# Design review: a minibinder for an HTH marR-type domain-containing protein

Target, an HTH marR-type domain-containing protein: MSKKSSAENTRWLNPDEERAWRAYRRMVVAVQAATARDLAAVGLSEPDYEVLSTLSERPDHTSTLREQAAKMRWSRSRLSRHATRMEARGLLERAPDPADGRGCFLVLTAHGLDTLKNAAPTHVASARRHFIDRLSPEDLSALERIARKLEDVEG

Starting binder: DKIIKGKTLEEYAEMAKKLYEALGGVDFEYSLNMVAYYYGLSDDEFDDLFNFAKDNPRFSKLLL

Computed backbone of the complex, before any changes:
């Protein structure tokens, strides 16, 4: 690295760009907080719901811990800790992965599936109240357009 | 105590505890993540925060 300060080589945000960036970050936190509060009323966290819903979409309601963590963009240790708490609540079970001595399968229980089904209407209603129903059709179109620009076509 | 982006780890953990309580008290690690996200903590800085909370009696029970 040269002896110049990193600030000298930084392309700082202009005021409009800074306002948009801050608005985006505030929006994410505000929506997450609101939906988290509504889910808590039915005994679930947002991470609980994400694990339940993604497992329910898989064959046999089963995923390796590794694949599930990658899908959620979590570390394996974070997901392992969370899964332990969910297992203690009867929402999922672990099974040994014979192909990976340090890995395991996460398996959705019948109780976990039932819990998800009972919570789904609350989660949808929360997304509507705190996000969807507050937006015009133009806002929704703009959001989808912006999201497409930022997701990049994976290949 | 170490300052990360203007606050100590204890200050971040206390903010997360208040958020956790405001959100219905169901997932403290998620509240730690939300605070870390809001203040722009790196993954390594979040690991420091998580370990601080795990090793501190004021917060460790909330992670169970």
């Amino acid at each position: 690295m040269s002896k110049k300060s990193s600030a000298e080589n930084t392309r700082w945000l202009n005021p409009d760009e800074e306002r948009a960036w801050r608005a985006y970050r505030r929006m994410v936190v505000a929506v997450q907080a609101a939906t988290a509060r509504d889910l808590a009323a039915v005994g679930l966290s947002e991470p609980d719901y994400e694990v339940l819903s993604t497992l329910s979409e898989r064959p046999d309601h089963t995923s390796t811990l590794r694949e599930q963590a990658a899908k959620m963009r979590w570390s394996r240790s974070r997901l392992s800790r969370h899964a332990t708490r969910m297992e203690a609540r009867g929402l999922l079970e672990r099974a040994p992965d014979p192909a990976d001595g340090r890995g395991c399968f996460l398996v959705l229980t019948a109780h976990g599936l039932d819990t998800l089904k009972n919570a789904a209407p609350t989660h949808v209603a929360s997304a509507r109240r705190h996000f969807i129903d507050r937006l015009s059709p133009e806002d929704l179109s703009a959001l989808e357009r912006i999201a497409r620009k930022l997701e990049d076509v994976e290949g | 105590d170490k300052i990360i982006k203007g606050k100590t780890l204890e200050e971040y953990a206390e903010m997360a505890k208040k958020l956790y309580e405001a959100l219905g008290g169901v997932d403290f690690e998620y509240s730690l993540n939300m605070v870390a996200y809001y203040y722009g903590l790196s993954d390594d800085e979040f690991d420091d925060l998580f370990n601080f909370a795990k090793d501190n009696p004021r917060f460790s029970k909330l992670l169970l």

All structures and outcomes described here are model predictions, and none was measured in an experiment.

## The first helix, its loop and the central helix

Trial 1 made L23K+V26L, and predicted binding was weaker than for the starting design. Binder Leu23, in the first helix, had rested on target Ala33, and Val26, in the following loop, on target Ala40 and Ser45. The variant could not be placed reliably, so its contacts offered no explanation.

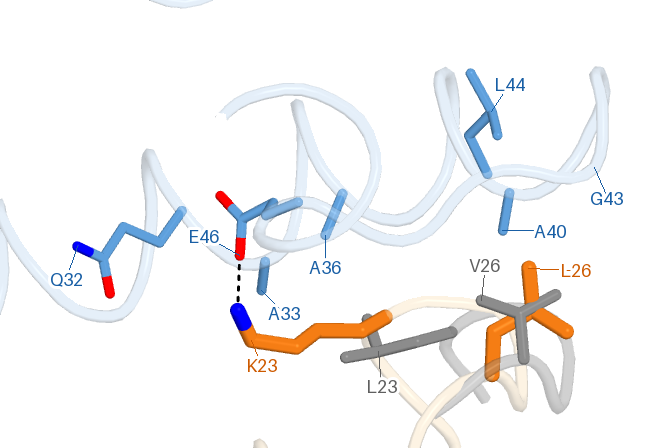
L23K+V26L near target Ala33, Ala40 and Leu44, with old side chains in gray, new ones in orange and target residues in blue. In every panel, a dashed line is a polar contact in that particular model; the text counts only contacts that most of the models share.

With L23E+M34L, trial 2 also scored below the start. Binder Glu23 reached target Ala36 as well as Ala33, while Leu34, in the central helix, kept methionine's contact with target Gln32 but left Ala33. Binder Tyr30 gained a hydrogen bond to target Gln32. A carboxylate beside alanine methyl groups has no charged partner, which may have outweighed the gains.

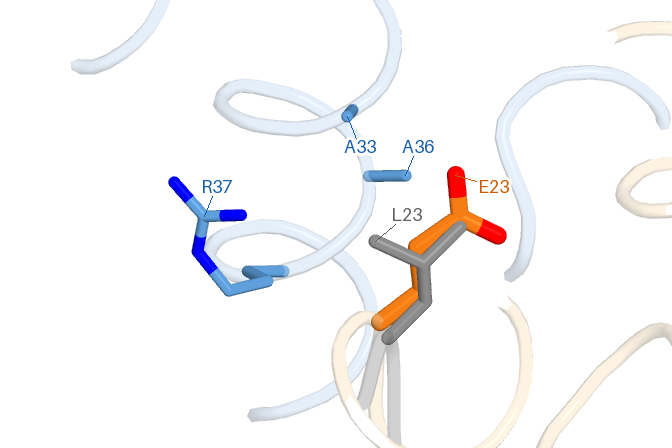
L23E beside target Ala33, Ala36 and Arg37.

Trial 3, M34L+D43Q, was superior by the score and became the incumbent. Leu34 again packed on target Gln32, and binder Asn33 settled against target Arg78. Position 43, in the binder's third helix, had no lasting target contact before or after. Neither mutation was isolated, but Leu34's presence here pointed to Glu23 as the likelier liability in trial 2.

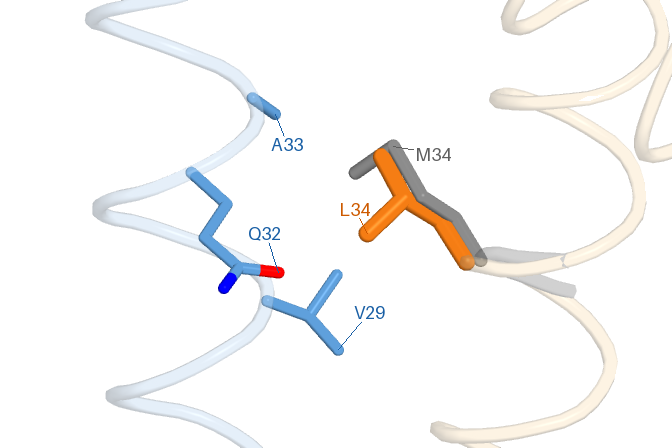
M34L beside target Val29, Gln32 and Ala33.

Predicted affinity was far lower after L23Y+E29D+L64R in trial 4, and no dependable pose emerged. In the incumbent, Leu23 lay on target Ala33 and Arg37, Glu29 formed salt bridges with target Arg81 and Arg85, and terminal Leu64 grazed Arg85. Aspartate keeps the charge but may be too short for those bridges, though either other mutation could have been responsible.

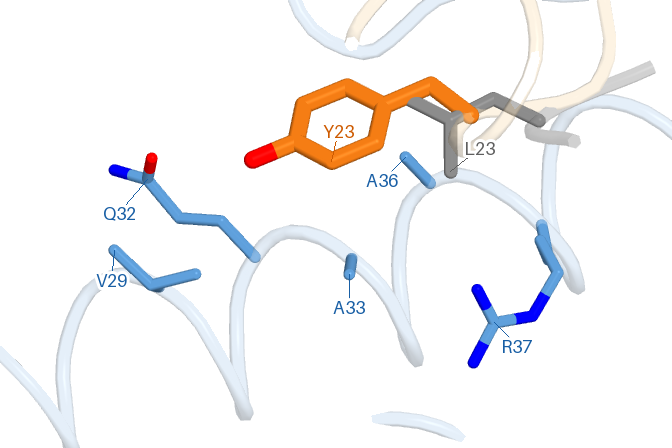
L23Y near target Ala33, Ala36 and Arg37.

## The central helix and the target's arginines

Trial 5 introduced Y30E+Y37F+Y38D, scored above the incumbent and replaced it. Binder Glu30 kept tyrosine's packing on target Pro47 but not on Glu46. Phe37 lacked Tyr37's backbone hydrogen bond to target Arg25, yet added Tyr24 to its packing on Arg25, Val28 and Val29. Asp38 stayed on target Val29, left Arg26 and made a backbone hydrogen bond to Arg25. A nonpolar ring on the valines and acids near arginines plausibly suited this surface, but the credit could not be divided.

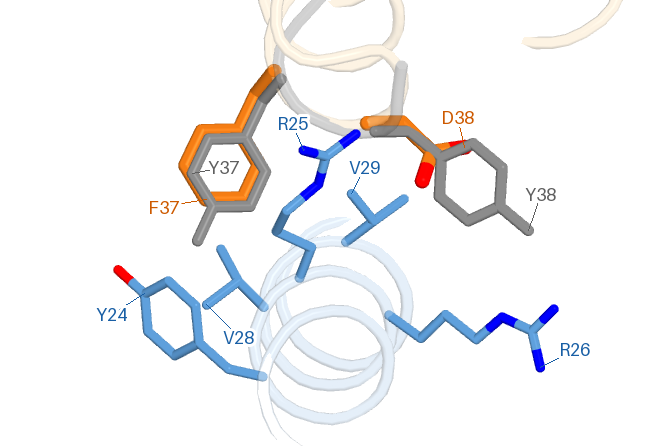
Y37F+Y38D against target Tyr24, Arg25, Arg26, Val28 and Val29.

For A22Q+F37K, in trial 6, predicted binding was much weaker. Binder position 22 only brushed target Arg37 either way. Lys37, however, gave up the ring's broad packing and merely skimmed target Val29 and Gln32. Hydrogen bonds from binder Asn33 and Asp38 also disappeared, although Glu30 gained a salt bridge to target Arg78. Exchanging an aromatic anchor for a flexible cation was the likelier cause.

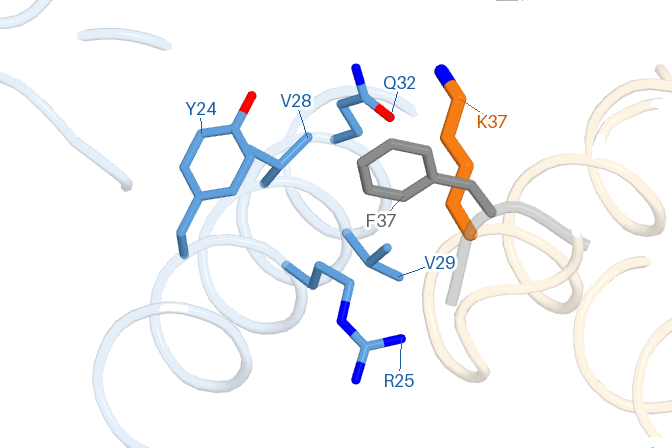
F37K near target Tyr24, Arg25, Val28, Val29 and Gln32.

Trial 7 tested N33Q+F50Y, which had higher predicted affinity and was carried forward. Binder Gln33 packed on target Arg78 without asparagine's hydrogen bond, and Tyr50, in the third helix, lay on target Arg81 as phenylalanine had. Binder Glu29 now packed on Arg81 too, and Glu30 hydrogen-bonded to the backbone of target Glu46. The benefit may have come from these better-seated neighbors.

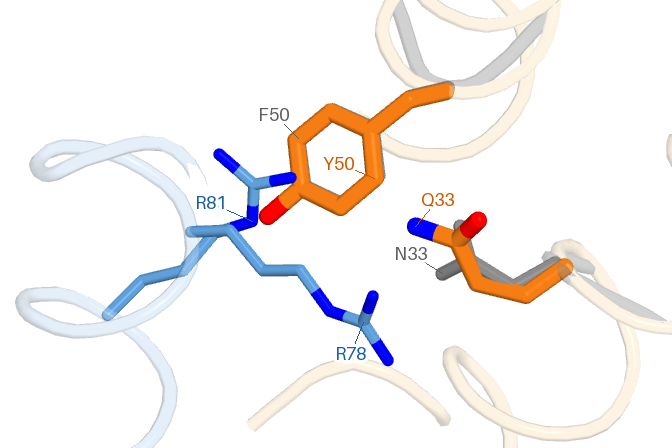
N33Q+F50Y beside target Arg78 and Arg81.

E30Q+D55N left trial 8 inferior by the score. Binder Gln30 still touched target Pro47 but lost the hydrogen bond to the Glu46 backbone, while position 55 stayed clear of the target. The lost bond was a plausible cause, as was removing negative charge from a binder facing many arginines.

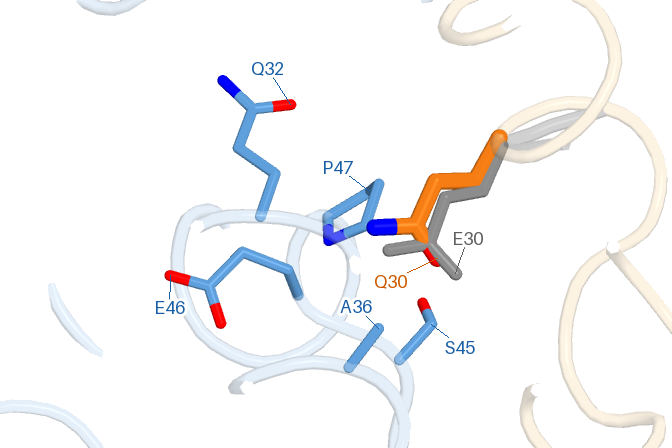
E30Q near target Ser45, Glu46 and Pro47.

Trial 9 combined V26L+Q33F and scored below the incumbent. Binder Leu26 kept target Ala40 and Leu44 but traded Ser45 for Gly43, and Phe33 hardly met target Arg78. Binder Glu30 swapped its bond to target Glu46 for one to Gln32, Tyr50 gained one to Arg81, and Phe37 slipped off Val29. The larger side chains seemed to shift the interface without improving its fit.

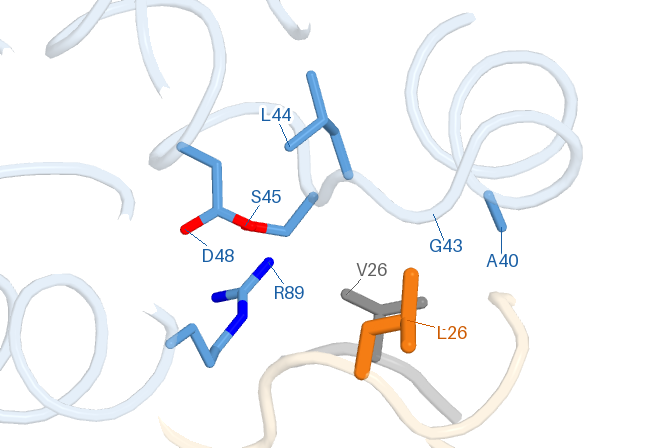
V26L near target Ala40, Gly43, Leu44 and Ser45.

In trial 10, A22K+E29K+L63M made predicted binding far weaker and left the pose uncertain. Binder Ala22 and Leu63 had made only glancing contact with target Arg37 and Arg85, respectively, whereas Glu29 had bridged Arg81 and Arg85. Reversing that charge probably replaced attraction with repulsion.

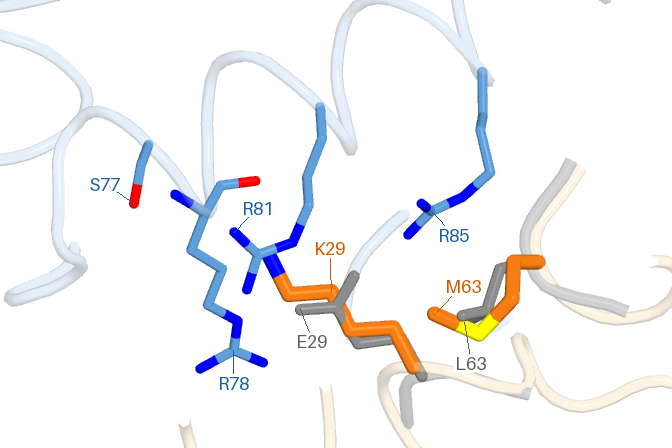
E29K+L63M laid onto the earlier design's pose, near target Arg78, Arg81 and Arg85.

## The loop and the third helix

Trial 11, V26Q+L34K, scored far below the incumbent. Binder Gln26 retained valine's partners and added target Gly43, but neighboring Asp27 lost its hydrogen bond to target Ser45. Lys34 scarcely reached target Gln32, where leucine had packed. Both mutations put polar groups into nonpolar packing positions, and either could have loosened the fit.

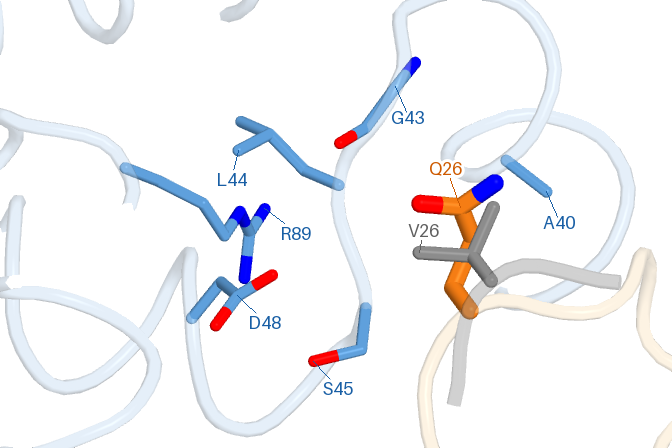
V26Q near target Ala40, Gly43, Leu44 and Ser45.

Predicted affinity was lower with F46H+L64N in trial 12. Binder His46 lost phenylalanine's faint contact with target Arg81, Asn64 grazed target Arg85 as leucine had, and Gln33 gained a hydrogen bond to target Arg78. These small changes did not explain the result.

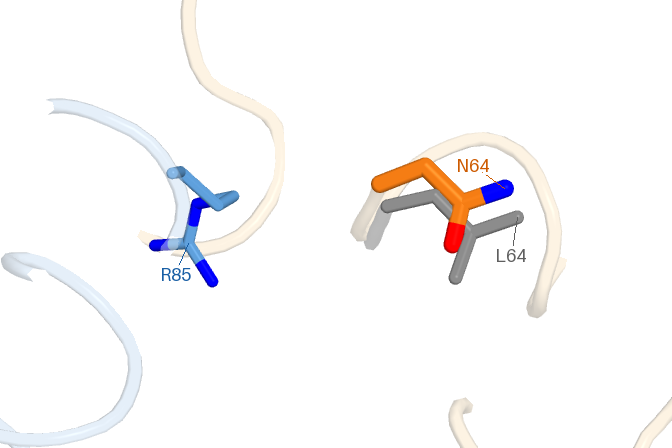
L64N beside target Arg85.

Trial 13 made L23R+Y50F and was markedly inferior by the score. Binder Arg23 packed on target Ala33 and Ala36 and hydrogen-bonded to the backbones of Gln32 and Arg37, while Phe50 remained on target Arg81. However, binder Val26 left target Leu44, and Glu29 no longer packed on Arg81. Phenylalanine had served at position 50 in earlier incumbents, so the bulky, charged Arg23 was the stronger suspect despite its added contacts.

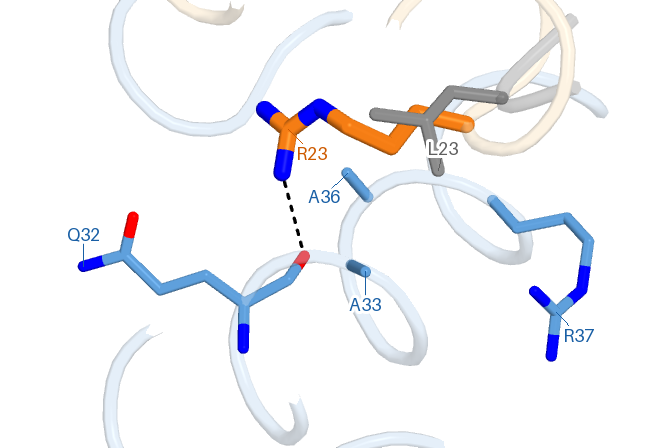
L23R beside target Gln32, Ala33, Ala36 and Arg37.

Y50R+L64I gave trial 14 much weaker predicted binding, with no trustworthy pose. Binder Leu64 had been marginal at target Arg85, and isoleucine is chemically similar. The loss more likely came from position 50, where a ring lying on target Arg81 became a like charge.

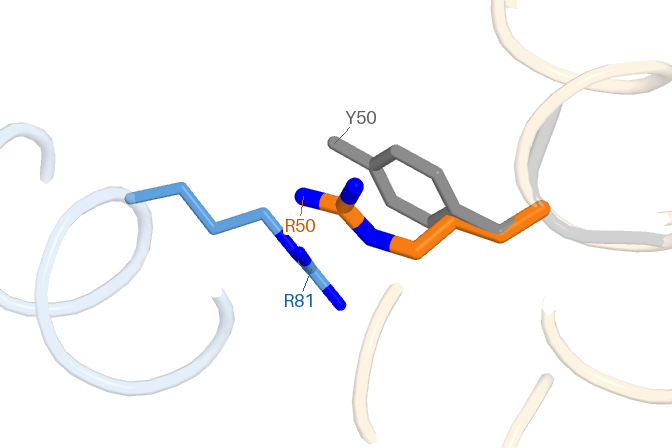
Y50R laid onto the earlier design's pose, beside target Arg81.

Trial 15 brought L23N+G24Q+E30Y and scored far below the incumbent, again without a reliable pose. The mutations removed binder Leu23 from target Ala33, enlarged loop Gly24 near target Ala40, and replaced Glu30, which had bonded to the target's Glu46 backbone. Earlier incumbents had accommodated Tyr30, suggesting that the other mutations contributed.

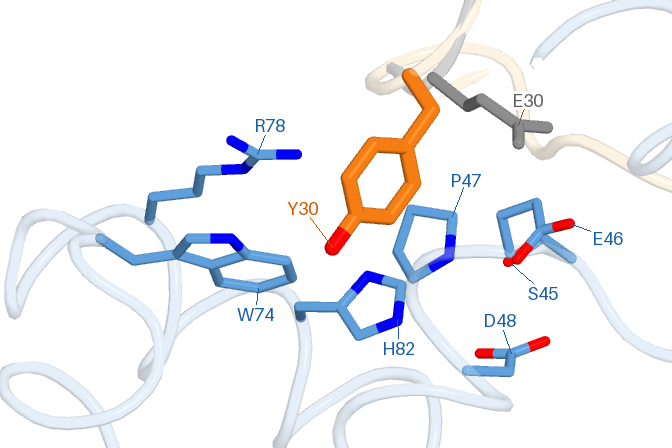
E30Y laid onto the earlier design's pose, near target Glu46, Pro47 and Arg78.

With G24Q+Y50D, trial 16 had far lower predicted affinity and could not be positioned with confidence. Binder Gly24 had only skimmed target Ala40, but glycine permits turns that other residues strain to make. Asp50 offered a complementary charge to target Arg81 at the cost of the ring's packing. Either change could have mattered.

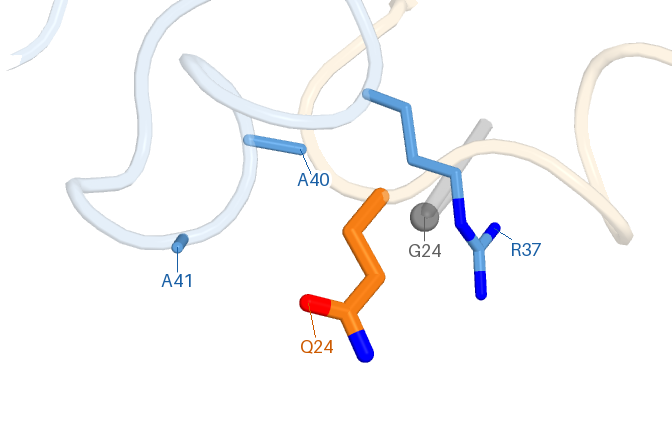
G24Q laid onto the earlier design's pose, near target Arg37, Ala40 and Ala41.

## The alanine patch and the arginine patches

Trial 17, L23E+E30Q+D38E, was greatly inferior by the score. Binder Glu23 again lay on target Ala33 and Ala36. Gln30 traded the bond to target Glu46 for one to Arg78, and Glu38 traded the backbone bond to target Arg25 for a salt bridge with Arg26. Binder Val26 lost target Leu44. Since L23E and E30Q had each appeared in lower-scoring variants, their costs may have accumulated despite the new polar contacts.

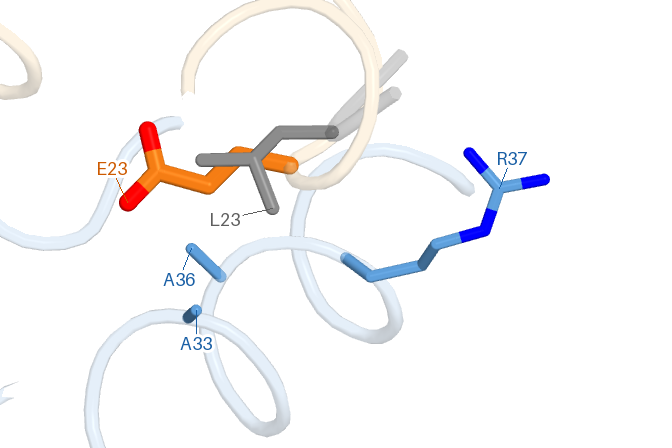
L23E against target Ala33, Ala36 and Arg37.

Predicted binding was weaker for L23F+F37Y+F46Y in trial 18. Binder Phe23 extended onto target Ala36, and Tyr46 barely met target Arg81, as before. Tyr37 regained the backbone hydrogen bond to target Arg25 and kept Val28 and Val29, but stopped packing on Tyr24 and Arg25. This was consistent with a preference for phenylalanine, without establishing it.

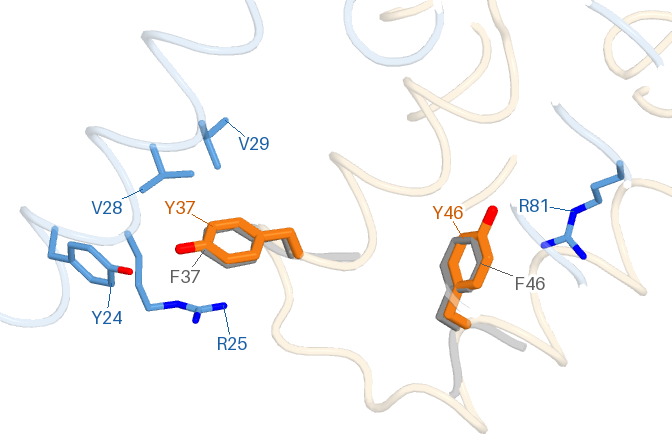
F37Y+F46Y near target Tyr24, Arg25, Val28, Val29 and Arg81.

Trial 19 made E29L+L64K, which scored far below the incumbent and yielded no convincing pose. Binder Leu29 could not form glutamate's salt bridges with target Arg81 and Arg85, and Lys64 added positive charge where leucine had brushed Arg85. Both plausibly worked against this basic patch.

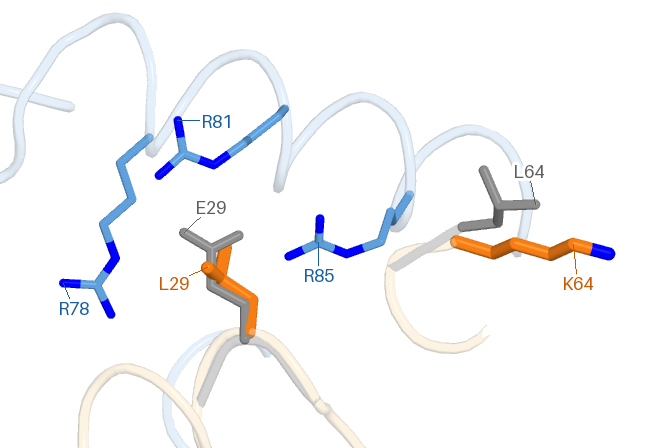
E29L+L64K laid onto the earlier design's pose, near target Arg78, Arg81 and Arg85.

## What the target wants from a binder

The best design came from trial 7 and carried Y30E+N33Q+M34L+Y37F+Y38D+D43Q+F50Y. It scored far above the start, with a confidently predicted interface.

Final binder: DKIIKGKTLEEYAEMAKKLYEALGGVDFEESLQLVAFDYGLSQDEFDDLYNFAKDNPRFSKLLL

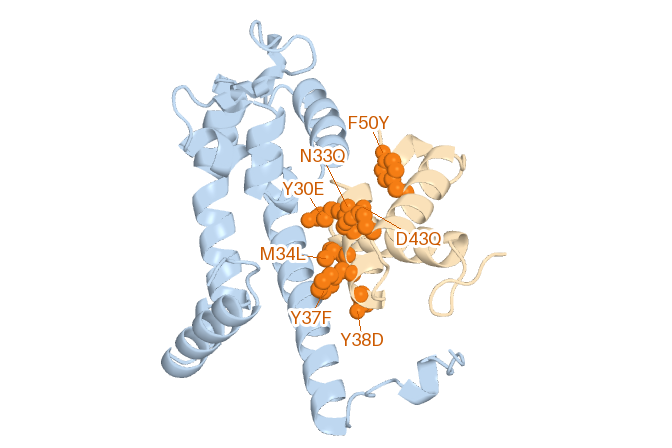
The whole final complex, with the target in pale blue, the binder in pale orange and side chains that differ from the start as orange spheres.

At target Arg81 and Arg85, the predictions favored glutamate at binder position 29, supported by an aromatic ring on Arg81 at position 50, tyrosine in the best design. Every variant that replaced Glu29 or put a charge at 50 scored far lower, although each carried other mutations. Nearby, binder Gln33 lay on target Arg78, and Glu30 packed on target Pro47 while bonding to the Glu46 backbone.

On the target surface formed by Tyr24, Arg25, Val28 and Val29, the predictions favored a ring at binder position 37, preferably phenylalanine, with Asp38 beside it. Between these regions they favored modest nonpolar side chains: binder Leu34 on target Gln32, Leu23 on Ala33, and Val26 on Ala40, Leu44 and Ser45. Binder Asp27 also hydrogen-bonded to Ser45, though it sat close to the like-charged target Asp48.

The predictions argued against adding lysine or arginine at this interface, putting polar or bulkier residues at binder positions 23 and 26, and replacing Gly24. These preferences were inferred from combined mutations. Extra contacts alone were a poor guide, since several variants gained hydrogen bonds or salt bridges and still had weaker predicted binding.